Scientist: An arginine sits in a loop of the target, just after a proline, with both charged and hydrophobic antibody side chains around it. The target is small ribosomal subunit protein bS16 from Deinococcus radiodurans, and the binder is an antibody Fv, numbered sequentially along each chain.

The target sequence: MVKIRLSRFGSAHNPHYRIVVADVRRPRDGGYIESLGHYDPRKTSENFLKIDVERANHWIAQGAQPTDTARRLLRSQGVKISKK

The starting heavy and light chains: VH: QVQLQQSGAEVKKPGESLKISCKGSGYDFTFSNIGWVRQMPGKGLEWMGIITLFEDDTRYSPSFQGQVTISADKSISTAYMQWSSLKASDTAMYYCARHMLIYIITGGKTKPSLEAIWGQGTMVTVSS VL: DIQMTQSPSTLSASVGDRVTITCRASQSISNYLAWYQQKPGKAPKLLIYQATNLQSGVPSRFSGSESGTEFTLTISSLQPDDFATYYCQQSKDEPYTFGQGTKLEIK

Predicted structure:
């Protein structure tokens, strides 16, 4: 099963997120297949949100299942995903 | 169409409390940063503070720390500014604004896009 | 706090003129500077972001430039719709301070 999720990194006071494609069948935690971009919720003037729409659409077409948060974020930027 | 709709004008007396609102529509409010800007009559723009909704993180300009409270209710897509005790010097126009710099990668090209949305403003008049 | 010093405070000009408005930052802000236009009774309208990028829907007669800590907004050929107050704002570090404004008046 392939998922699209936010992977948190950075400090507790300055969190950053990667938007990642991950295979949940693997035993290793924290590994991912591909990064689709990043989200820095506190920034307004830098790389606040970066999304590779073509790669996101590719993985969705291959049956990747986004988490609720990842689904909403991707849909906010024009990635075509059904609502839950 | 992305919009920020602010609550109506207020006429208050010194010492009264006030809570004004900024309602977002046309987008997912969770991924917003909502900033607040004051403009005193005939004066310039002053940045007051910001709330990052994804982290529920509120930050203030030192000039406004302890003077106001910024908050939000994500279930109704609304940010707030609140005074516990208004002063005559709080007479001003108050704007909420949403700015997001977004990078979209398509065909190997990265294109920046800035969403810059302002509410229409809320006039607050505080006088005896 | 980063101070933004904007000049001039008032500028009188005629339709067709080239005008320049300047902001100076008290310290380095990279390119994290925006220019806004505001008309009486209206919310500010974004013109330029990241010092030089023209916002979508803004006429190409508006341009921004930077040199060190000095930033300029230029209107190449002034139109009647351009008479307004202009503000710069830095977004490098909180608080995200504004310049004091430049009122552009018709001569």
């Amino acid at each position: 099963m392939v998922k699209i999720r936010l992977s948190r990194f950075g400090s507790a006071h300055n969190p950053h997120y990667r938007i990642v494609v991950a295979d949940v069948r693997r035993p290793r935690d924290g590994g991912y297949i591909e990064s689709l971009g990043h989200y820095d919720p506190r920034k307004t003037s830098e790389n606040f949100l970066k999304i590779d729409v073509e790669r996101a659409n590719h993985w969705i077409a291959q049956g990747a299942q986004p988490t609720d948060t990842a689904r909403r974020l991707l849909r906010s930027q024009g990635v075509k995903i059904s609502k839950k | 169409q992305v919009q920020l709709q602010q609550s109506g004008a207020e006429v208050k007396k010194p010492g009264e409390s006030l809570k004004i609102s900024c309602k977002g529509s046309g987008y997912d409010f969770t991924f917003s940063n909502i900033g607040w800007v004051r403009q005193m009559p005939g004066k310039g723009l002053e940045w007051m503070g910001i709330i990052t909704l994804f982290e529920d993180d509120t930050r203030y300009s030192p000039s406004f720390q302890g003077q106001v409270t910024i908050s939000a209710d994500k279930s109704i897509s609304t940010a707030y500014m609140q005074w516990s005790s208004l002063k005559a010097s709080d007479t001003a126009m108050y704007y909420c604004a949403r700015h997001m710099l977004i990078y979209i990668i398509t065909g190997g090209k990265t294109k920046p896009s800035l969403e810059a949305i302002w509410g229409q403003g809320t006039m607050v008049t505080v006088s005896s | 706090d980063i101070q933004m010093t904007q000049s001039p405070s008032t500028l009188s000009a005629s339709v067709g003129d080239r005008v320049t408005i300047t902001c100076r930052a008290s310290q380095s802000i990279s390119n994290y500077l925006a220019w806004y236009q505001q008309k009486p009774g209206k919310a500010p309208k974004l013109l330029i972001y990241q010092a030089t990028n023209l916002q979508s829907g803004v006429p190409s007669r508006f341009s921004g430039s930077e040199s060190g800590t000095e930033f300029t907004l230029t209107i190449s050929s002034l139109q009647p719709d351009d008479f307004a107050t202009y503000y710069c704002q830095q977004s490098k570090d909180e608080p995200y301070t504004f310049g004091q404004g430049t009122k552009l008046e018709i001569k």

Colleague: That is target R42, near heavy CDR-H2. Heavy CDR-H1 meets target Y39 and the helix carrying R72, while CDR-H3 runs along the target strand from L49 to D52. All structures and binding effects here are computed by a prediction model, not measured.

Scientist: Is heavy I104R + T106S likely to harm binding?

Colleague: No, it is likely beneficial, and this mutant becomes the baseline. In CDR-H3, heavy I104 rests against target V53, whereas the longer, polar arginine hydrogen-bonds to target Q77. Heavy T106 lies against target E54, which serine only grazes. The new bond may explain the gain, but the replacements are not separated.

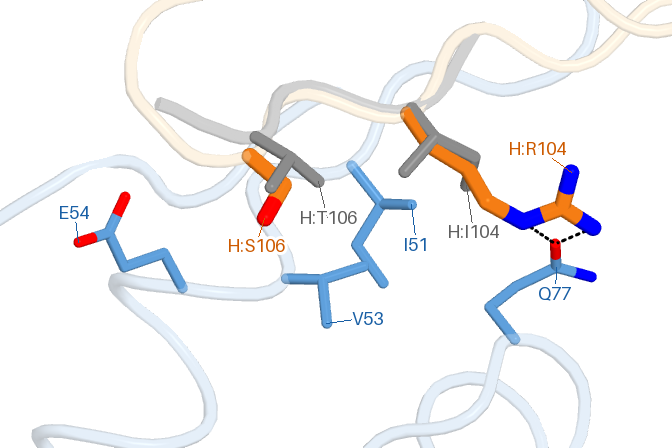
Heavy I104R + T106S near target V53, E54 and Q77, with old side chains gray, new ones orange and target residues blue. Only one of the repeated predictions is pictured each time, with dashes for its possible hydrogen bonds; the text counts only contacts that most of the models share.

Scientist: In short, what is the expected effect of heavy L53P?

Colleague: It is expected to enhance binding, and it joins the baseline. Neither residue keeps a steady hold on the target from this CDR-H2 position, though heavy M100 gains contact with target L49. Proline restricts the backbone, so it may help indirectly by shaping the loop.

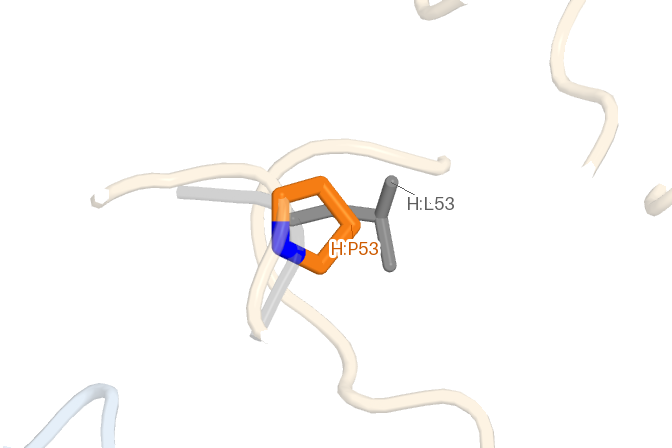
Heavy L53P, with no target residue close enough to be drawn.

Scientist: What does heavy L101K + Y103I do to binding?

Colleague: It is predicted to weaken binding greatly, and the model cannot place the antibody reliably. In the baseline, heavy L101 touches target S45 and pairs backbone to backbone with target L49. Heavy Y103 pairs with target L49 and I51 and lies against K50. Backbone bonds need no particular side chain, but these side chains may help hold CDR-H3 in register.

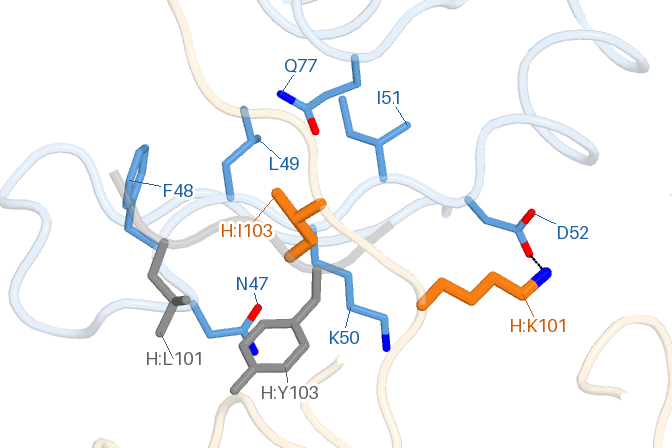
Heavy L101K + Y103I on the baseline's target surface, around L49, K50 and I51.

Scientist: Does heavy N33V + D57N make the association less stable?

Colleague: Yes, the modelled association becomes less stable. Heavy N33 in CDR-H1 hydrogen-bonds to the backbone of target P41. Valine's side chain cannot, and it settles against target T44 and F48. In CDR-H2, neutral N57 gives up the salt bridge from heavy D57 to target R42. Heavy E55 takes up a bridge to R42 but loses one to target R8, and heavy T52 and F54 lose contact with target R42 and P41, respectively. Either replacement could be loosening the grip.

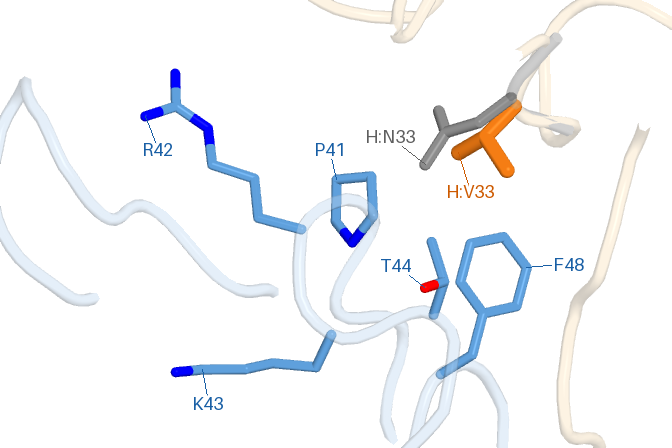
Heavy N33V beside target P41, T44 and F48.

Scientist: Is heavy I102V harmful or helpful?

Colleague: Neither, going by the prediction, so the baseline keeps isoleucine. Both side chains nestle against target L49 and Q77, suggesting that this hydrophobic contact can spare a carbon.

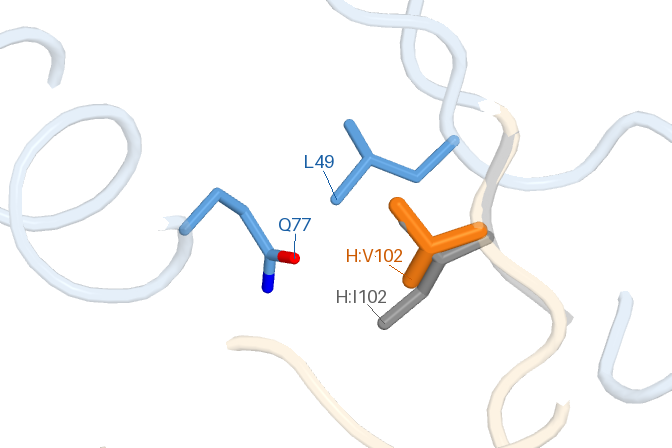
Heavy I102V between target L49 and Q77.

Scientist: Briefly, heavy D28N + F31W and binding?

Colleague: Predicted binding is severely impaired, with no dependable docking. In CDR-H1, heavy D28 forms a salt bridge with target R72. Heavy F31 fits among target Y39, T69, R72 and L73, and its backbone hydrogen-bonds to Y39. Asparagine removes the charge and tryptophan may overfill the pocket, but their shares of the loss are unknown.

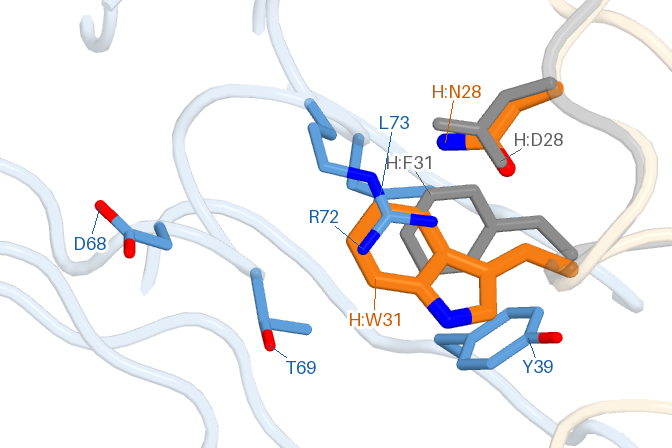
Heavy D28N + F31W laid onto the baseline pose, near target Y39, T69, R72 and L73.

Scientist: Is heavy F31Q + light K92H likely to be harmful?

Colleague: Yes, likely very harmful, and the pose becomes uncertain. Glutamine puts a flexible, polar group where the heavy F31 ring fills that pocket. Light K92 in CDR-L3 only brushes target E46, although histidine would also give up most of its positive charge. The lost ring seems the likelier cause, without being isolated.

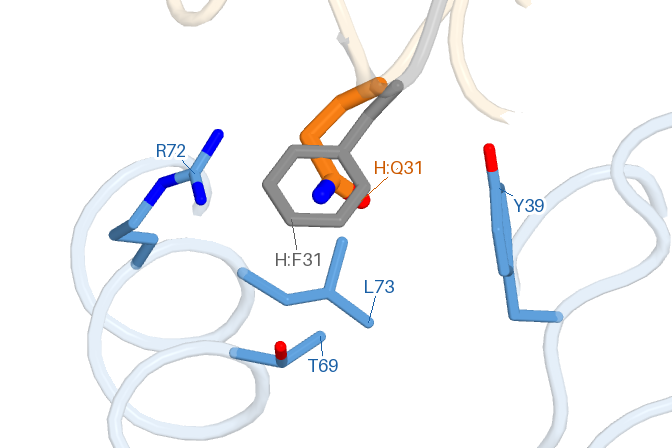
Heavy F31Q laid onto the baseline pose, among target Y39, T69, R72 and L73.

Scientist: What should I expect from heavy S106N + light Y32V?

Colleague: Expect sharply diminished binding, with no trustworthy model of the complex. Heavy S106 hardly reaches target E54, while light Y32 in CDR-L1 spreads its ring over target S45 and E46. Valine is probably too short to cover that loop, though the asparagine may contribute too.

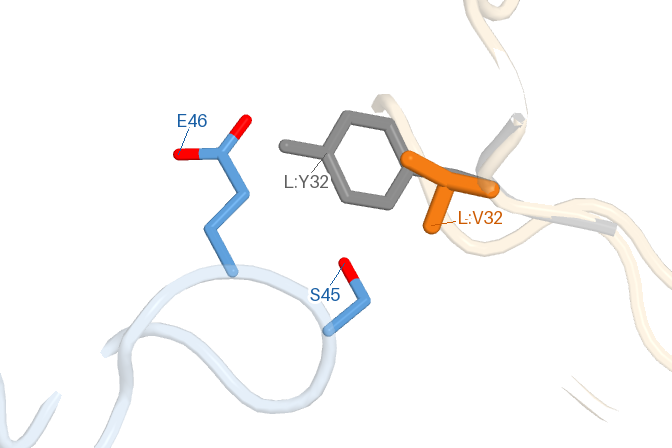
Light Y32V laid onto the baseline pose, beside target S45 and E46.

Scientist: What does heavy Y103R + light Y96K do?

Colleague: It greatly weakens predicted binding and leaves the docking unresolved. Heavy Y103 lies along target K50, and light Y96 in CDR-L3 is just within reach of target R42 and T44. Each replacement swaps an aromatic ring for a positive charge near a positive target residue, so repulsion and lost packing are both plausible.

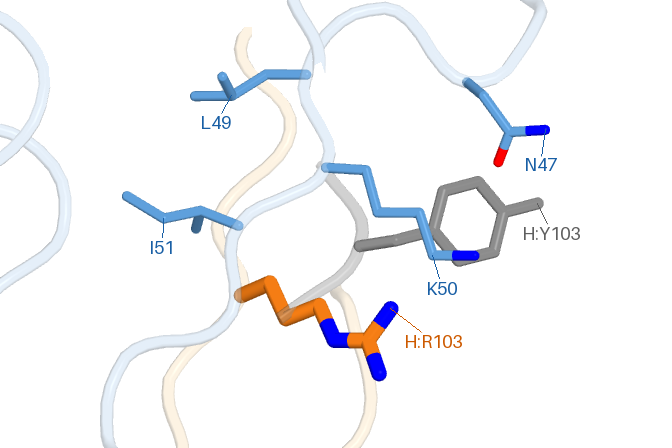
Heavy Y103R laid onto the baseline pose, along target L49, K50 and I51.

Scientist: Does heavy R104N + G107V destabilize the association?

Colleague: Yes, the computed association is far less stable, and no convincing arrangement emerges. In this baseline, heavy R104 leans on target V53, and the backbone of heavy G107 hydrogen-bonds to target E54. Asparagine has less reach, and valine may forbid a backbone turn that glycine allows.

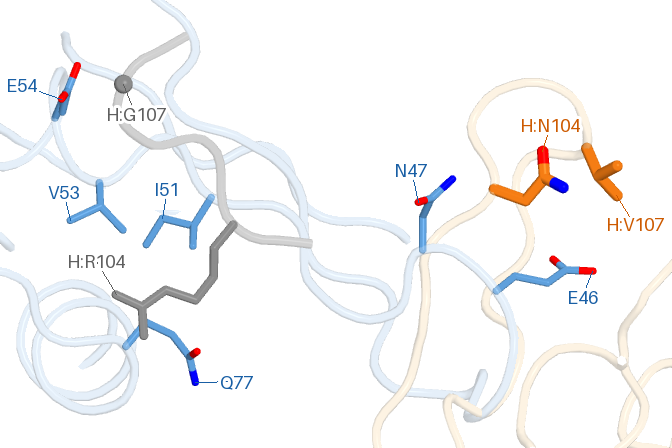
Heavy R104N + G107V laid onto the baseline pose, near target V53, E54 and Q77.

Scientist: Is heavy D28P + light Y32V helpful or harmful?

Colleague: Very harmful, the prediction suggests, and the antibody's placement is unreliable. Proline cannot make the salt bridge to target R72, and valine removes the ring over target S45 and E46. Both mutants containing light Y32V fare badly, which casts suspicion on it, but each has another replacement.

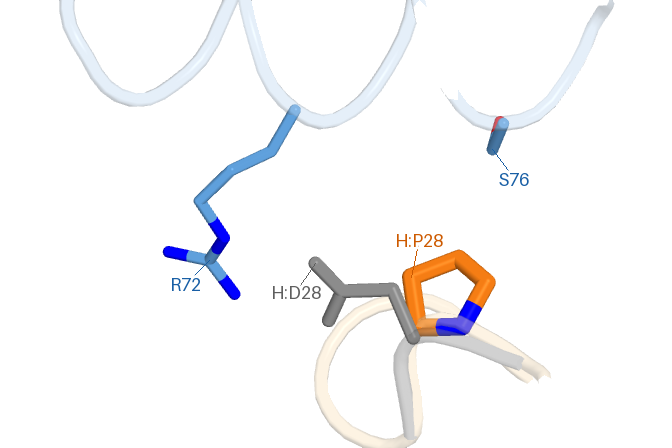
Heavy D28P laid onto the baseline pose, near target R72 and S76.

Scientist: Briefly, heavy N33H + S106I?

Colleague: It impairs modelled binding. Like valine, histidine at heavy 33 contacts target T44 and F48 and loses the bond to the P41 backbone. Heavy T52 and F54 again slip from target R42 and P41. Heavy I106 merely skims target V53 and E54, so its extra bulk seems to offer little.

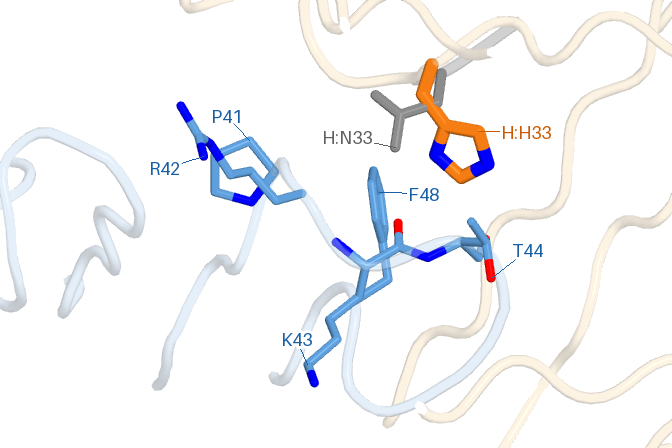
Heavy N33H beside target P41, T44 and F48.

Scientist: Is heavy I50S likely to hurt binding?

Colleague: Yes, it is likely harmful. Heavy I50 in CDR-H2 only grazes target T44, and serine has no steady contact. Heavy T52 loses touch with target R42, and heavy R59 loses a hydrogen bond to the R42 backbone, although light E94 gains a salt bridge to that arginine. The isoleucine's bulk probably supports the neighbors that hold this loop.

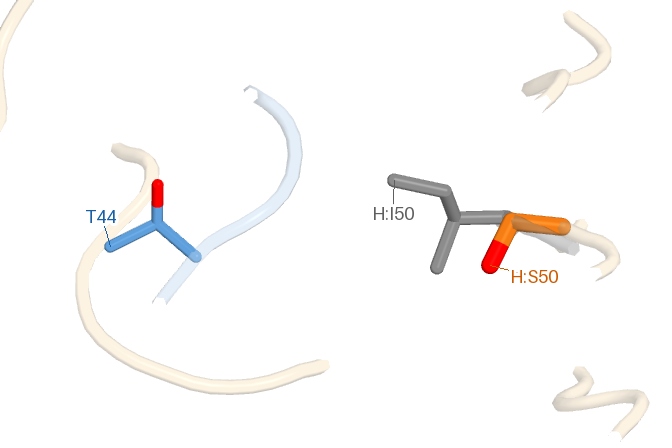
Heavy I50S near target T44.

Scientist: What is the expected effect of heavy S32H + I102V?

Colleague: It is expected to diminish binding greatly. Heavy S32 in CDR-H1 sits at the edge of target F48, but neither the histidine nor heavy V102 keeps steady target contact. Heavy T52, E55 and L101 also lose their contacts with target R42, R8 and S45, respectively. Since I102V alone is about neutral, the histidine is the likely cause, perhaps through crowding.

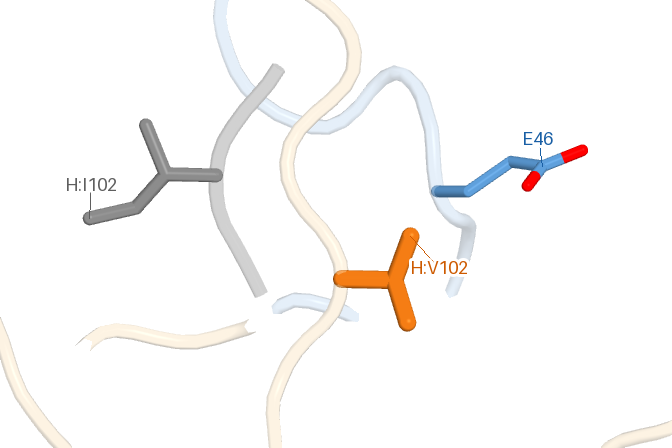
Heavy I102V and target E46, with the baseline binder laid onto the mutant's pose.

Scientist: What does heavy N33T + R104I do to binding?

Colleague: It weakens predicted binding. Heavy T33 touches target T44 but misses the P41 backbone, and heavy T52 and F54 slip as before. Heavy I104, the starting residue, contacts target V53 as the arginine does, while heavy M100 loses target L49. Valine, histidine and threonine at heavy 33 all lose the same bond, which points to the asparagine's value, though none appears alone.

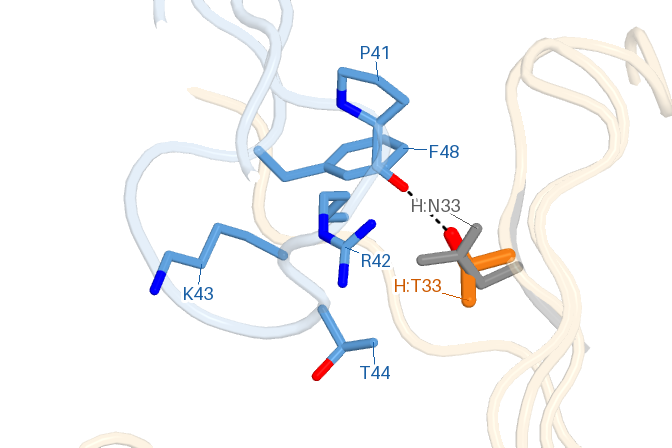
Heavy N33T beside target P41, K43 and T44.

Scientist: Does heavy T52D make the association less stable?

Colleague: Yes, much less stable in the model, which finds no reliable binding position. Heavy T52 in CDR-H2 sits snugly against target P41 and R42. An acid near an arginine might seem attractive, but this one would probably be partly buried against the proline and close to the acidic heavy E55 and D57.

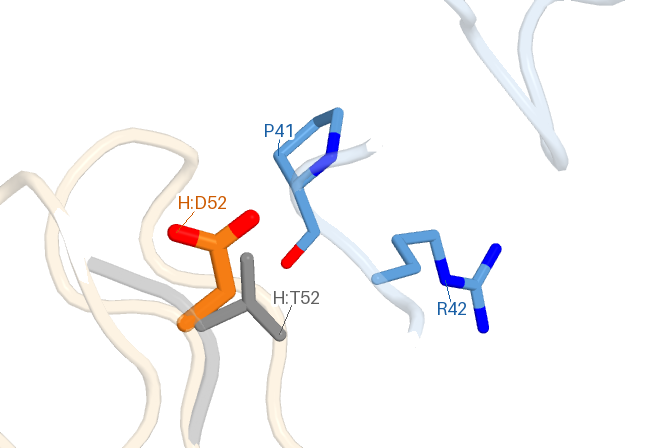
Heavy T52D laid onto the baseline pose, against target P41 and R42.

Scientist: Is heavy E55L + I105R harmful or helpful?

Colleague: Helpful, according to the prediction, and the mutant becomes the baseline. Heavy L55 gives up the glutamate's salt bridge to target R8 and hydrogen bond to target Y17, but keeps touching P15 and P41 and adds R42. A hydrophobic side chain plausibly suits those prolines.

Heavy R105 keeps the isoleucine's backbone pairing with target I51 and V53, loses contact with K50 and adds a salt bridge to D52. Elsewhere, heavy T52 loses target R42, and heavy M100 and L101 lose their links to target L49. Either replacement, or both, may supply the gain.

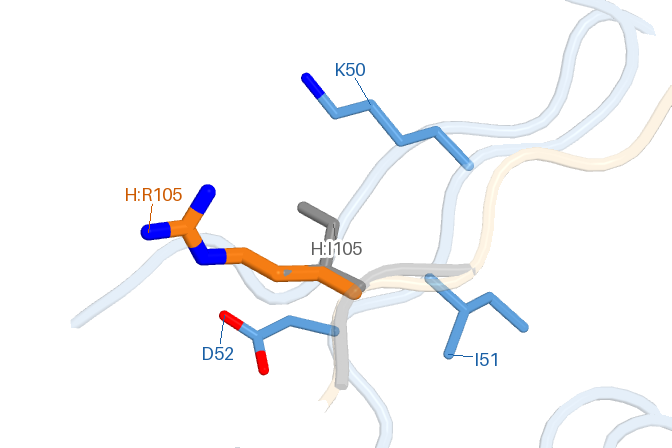
Heavy I105R beside target K50, I51 and D52.

Scientist: Which design is best overall?

Colleague: That one, carrying heavy L53P + E55L + I104R + I105R + T106S. Its predicted binding is far better than the starting design's, and its interface is modelled with confidence.

Its sequences: VH: QVQLQQSGAEVKKPGESLKISCKGSGYDFTFSNIGWVRQMPGKGLEWMGIITPFLDDTRYSPSFQGQVTISADKSISTAYMQWSSLKASDTAMYYCARHMLIYRRSGGKTKPSLEAIWGQGTMVTVSS VL: DIQMTQSPSTLSASVGDRVTITCRASQSISNYLAWYQQKPGKAPKLLIYQATNLQSGVPSRFSGSESGTEFTLTISSLQPDDFATYYCQQSKDEPYTFGQGTKLEIK

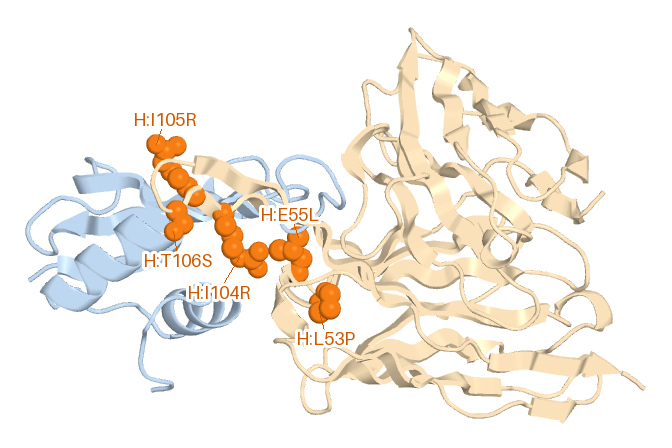
The whole final complex, with the target pale blue, the binder pale orange and side chains that differ from the start as orange spheres.

Scientist: So what does this target want from a binder?

Colleague: The predictions favor CDR-H3 pairing its backbone with the target strand around L49 and I51, with tyrosine at heavy 103 and glycine at 107. They favor arginines at heavy 104 and 105, reaching target Q77 and D52, and isoleucine or valine at heavy 102.

At the target's R72 helix, they favor an acid at heavy 28 and phenylalanine at 31. Around target P41 and R42, they favor heavy N33 for backbone bonding, uncharged T52, hydrophobic F54 and L55, and acidic D57, with I50 and P53 as probable supports. Light Y32 covers target E46.

They argue against burying an acid at heavy 52, shrinking heavy 50, enlarging heavy 32, or trading interface aromatics for small, polar or positive side chains. Many of these preferences come from paired replacements, so they are less certain than those seen singly.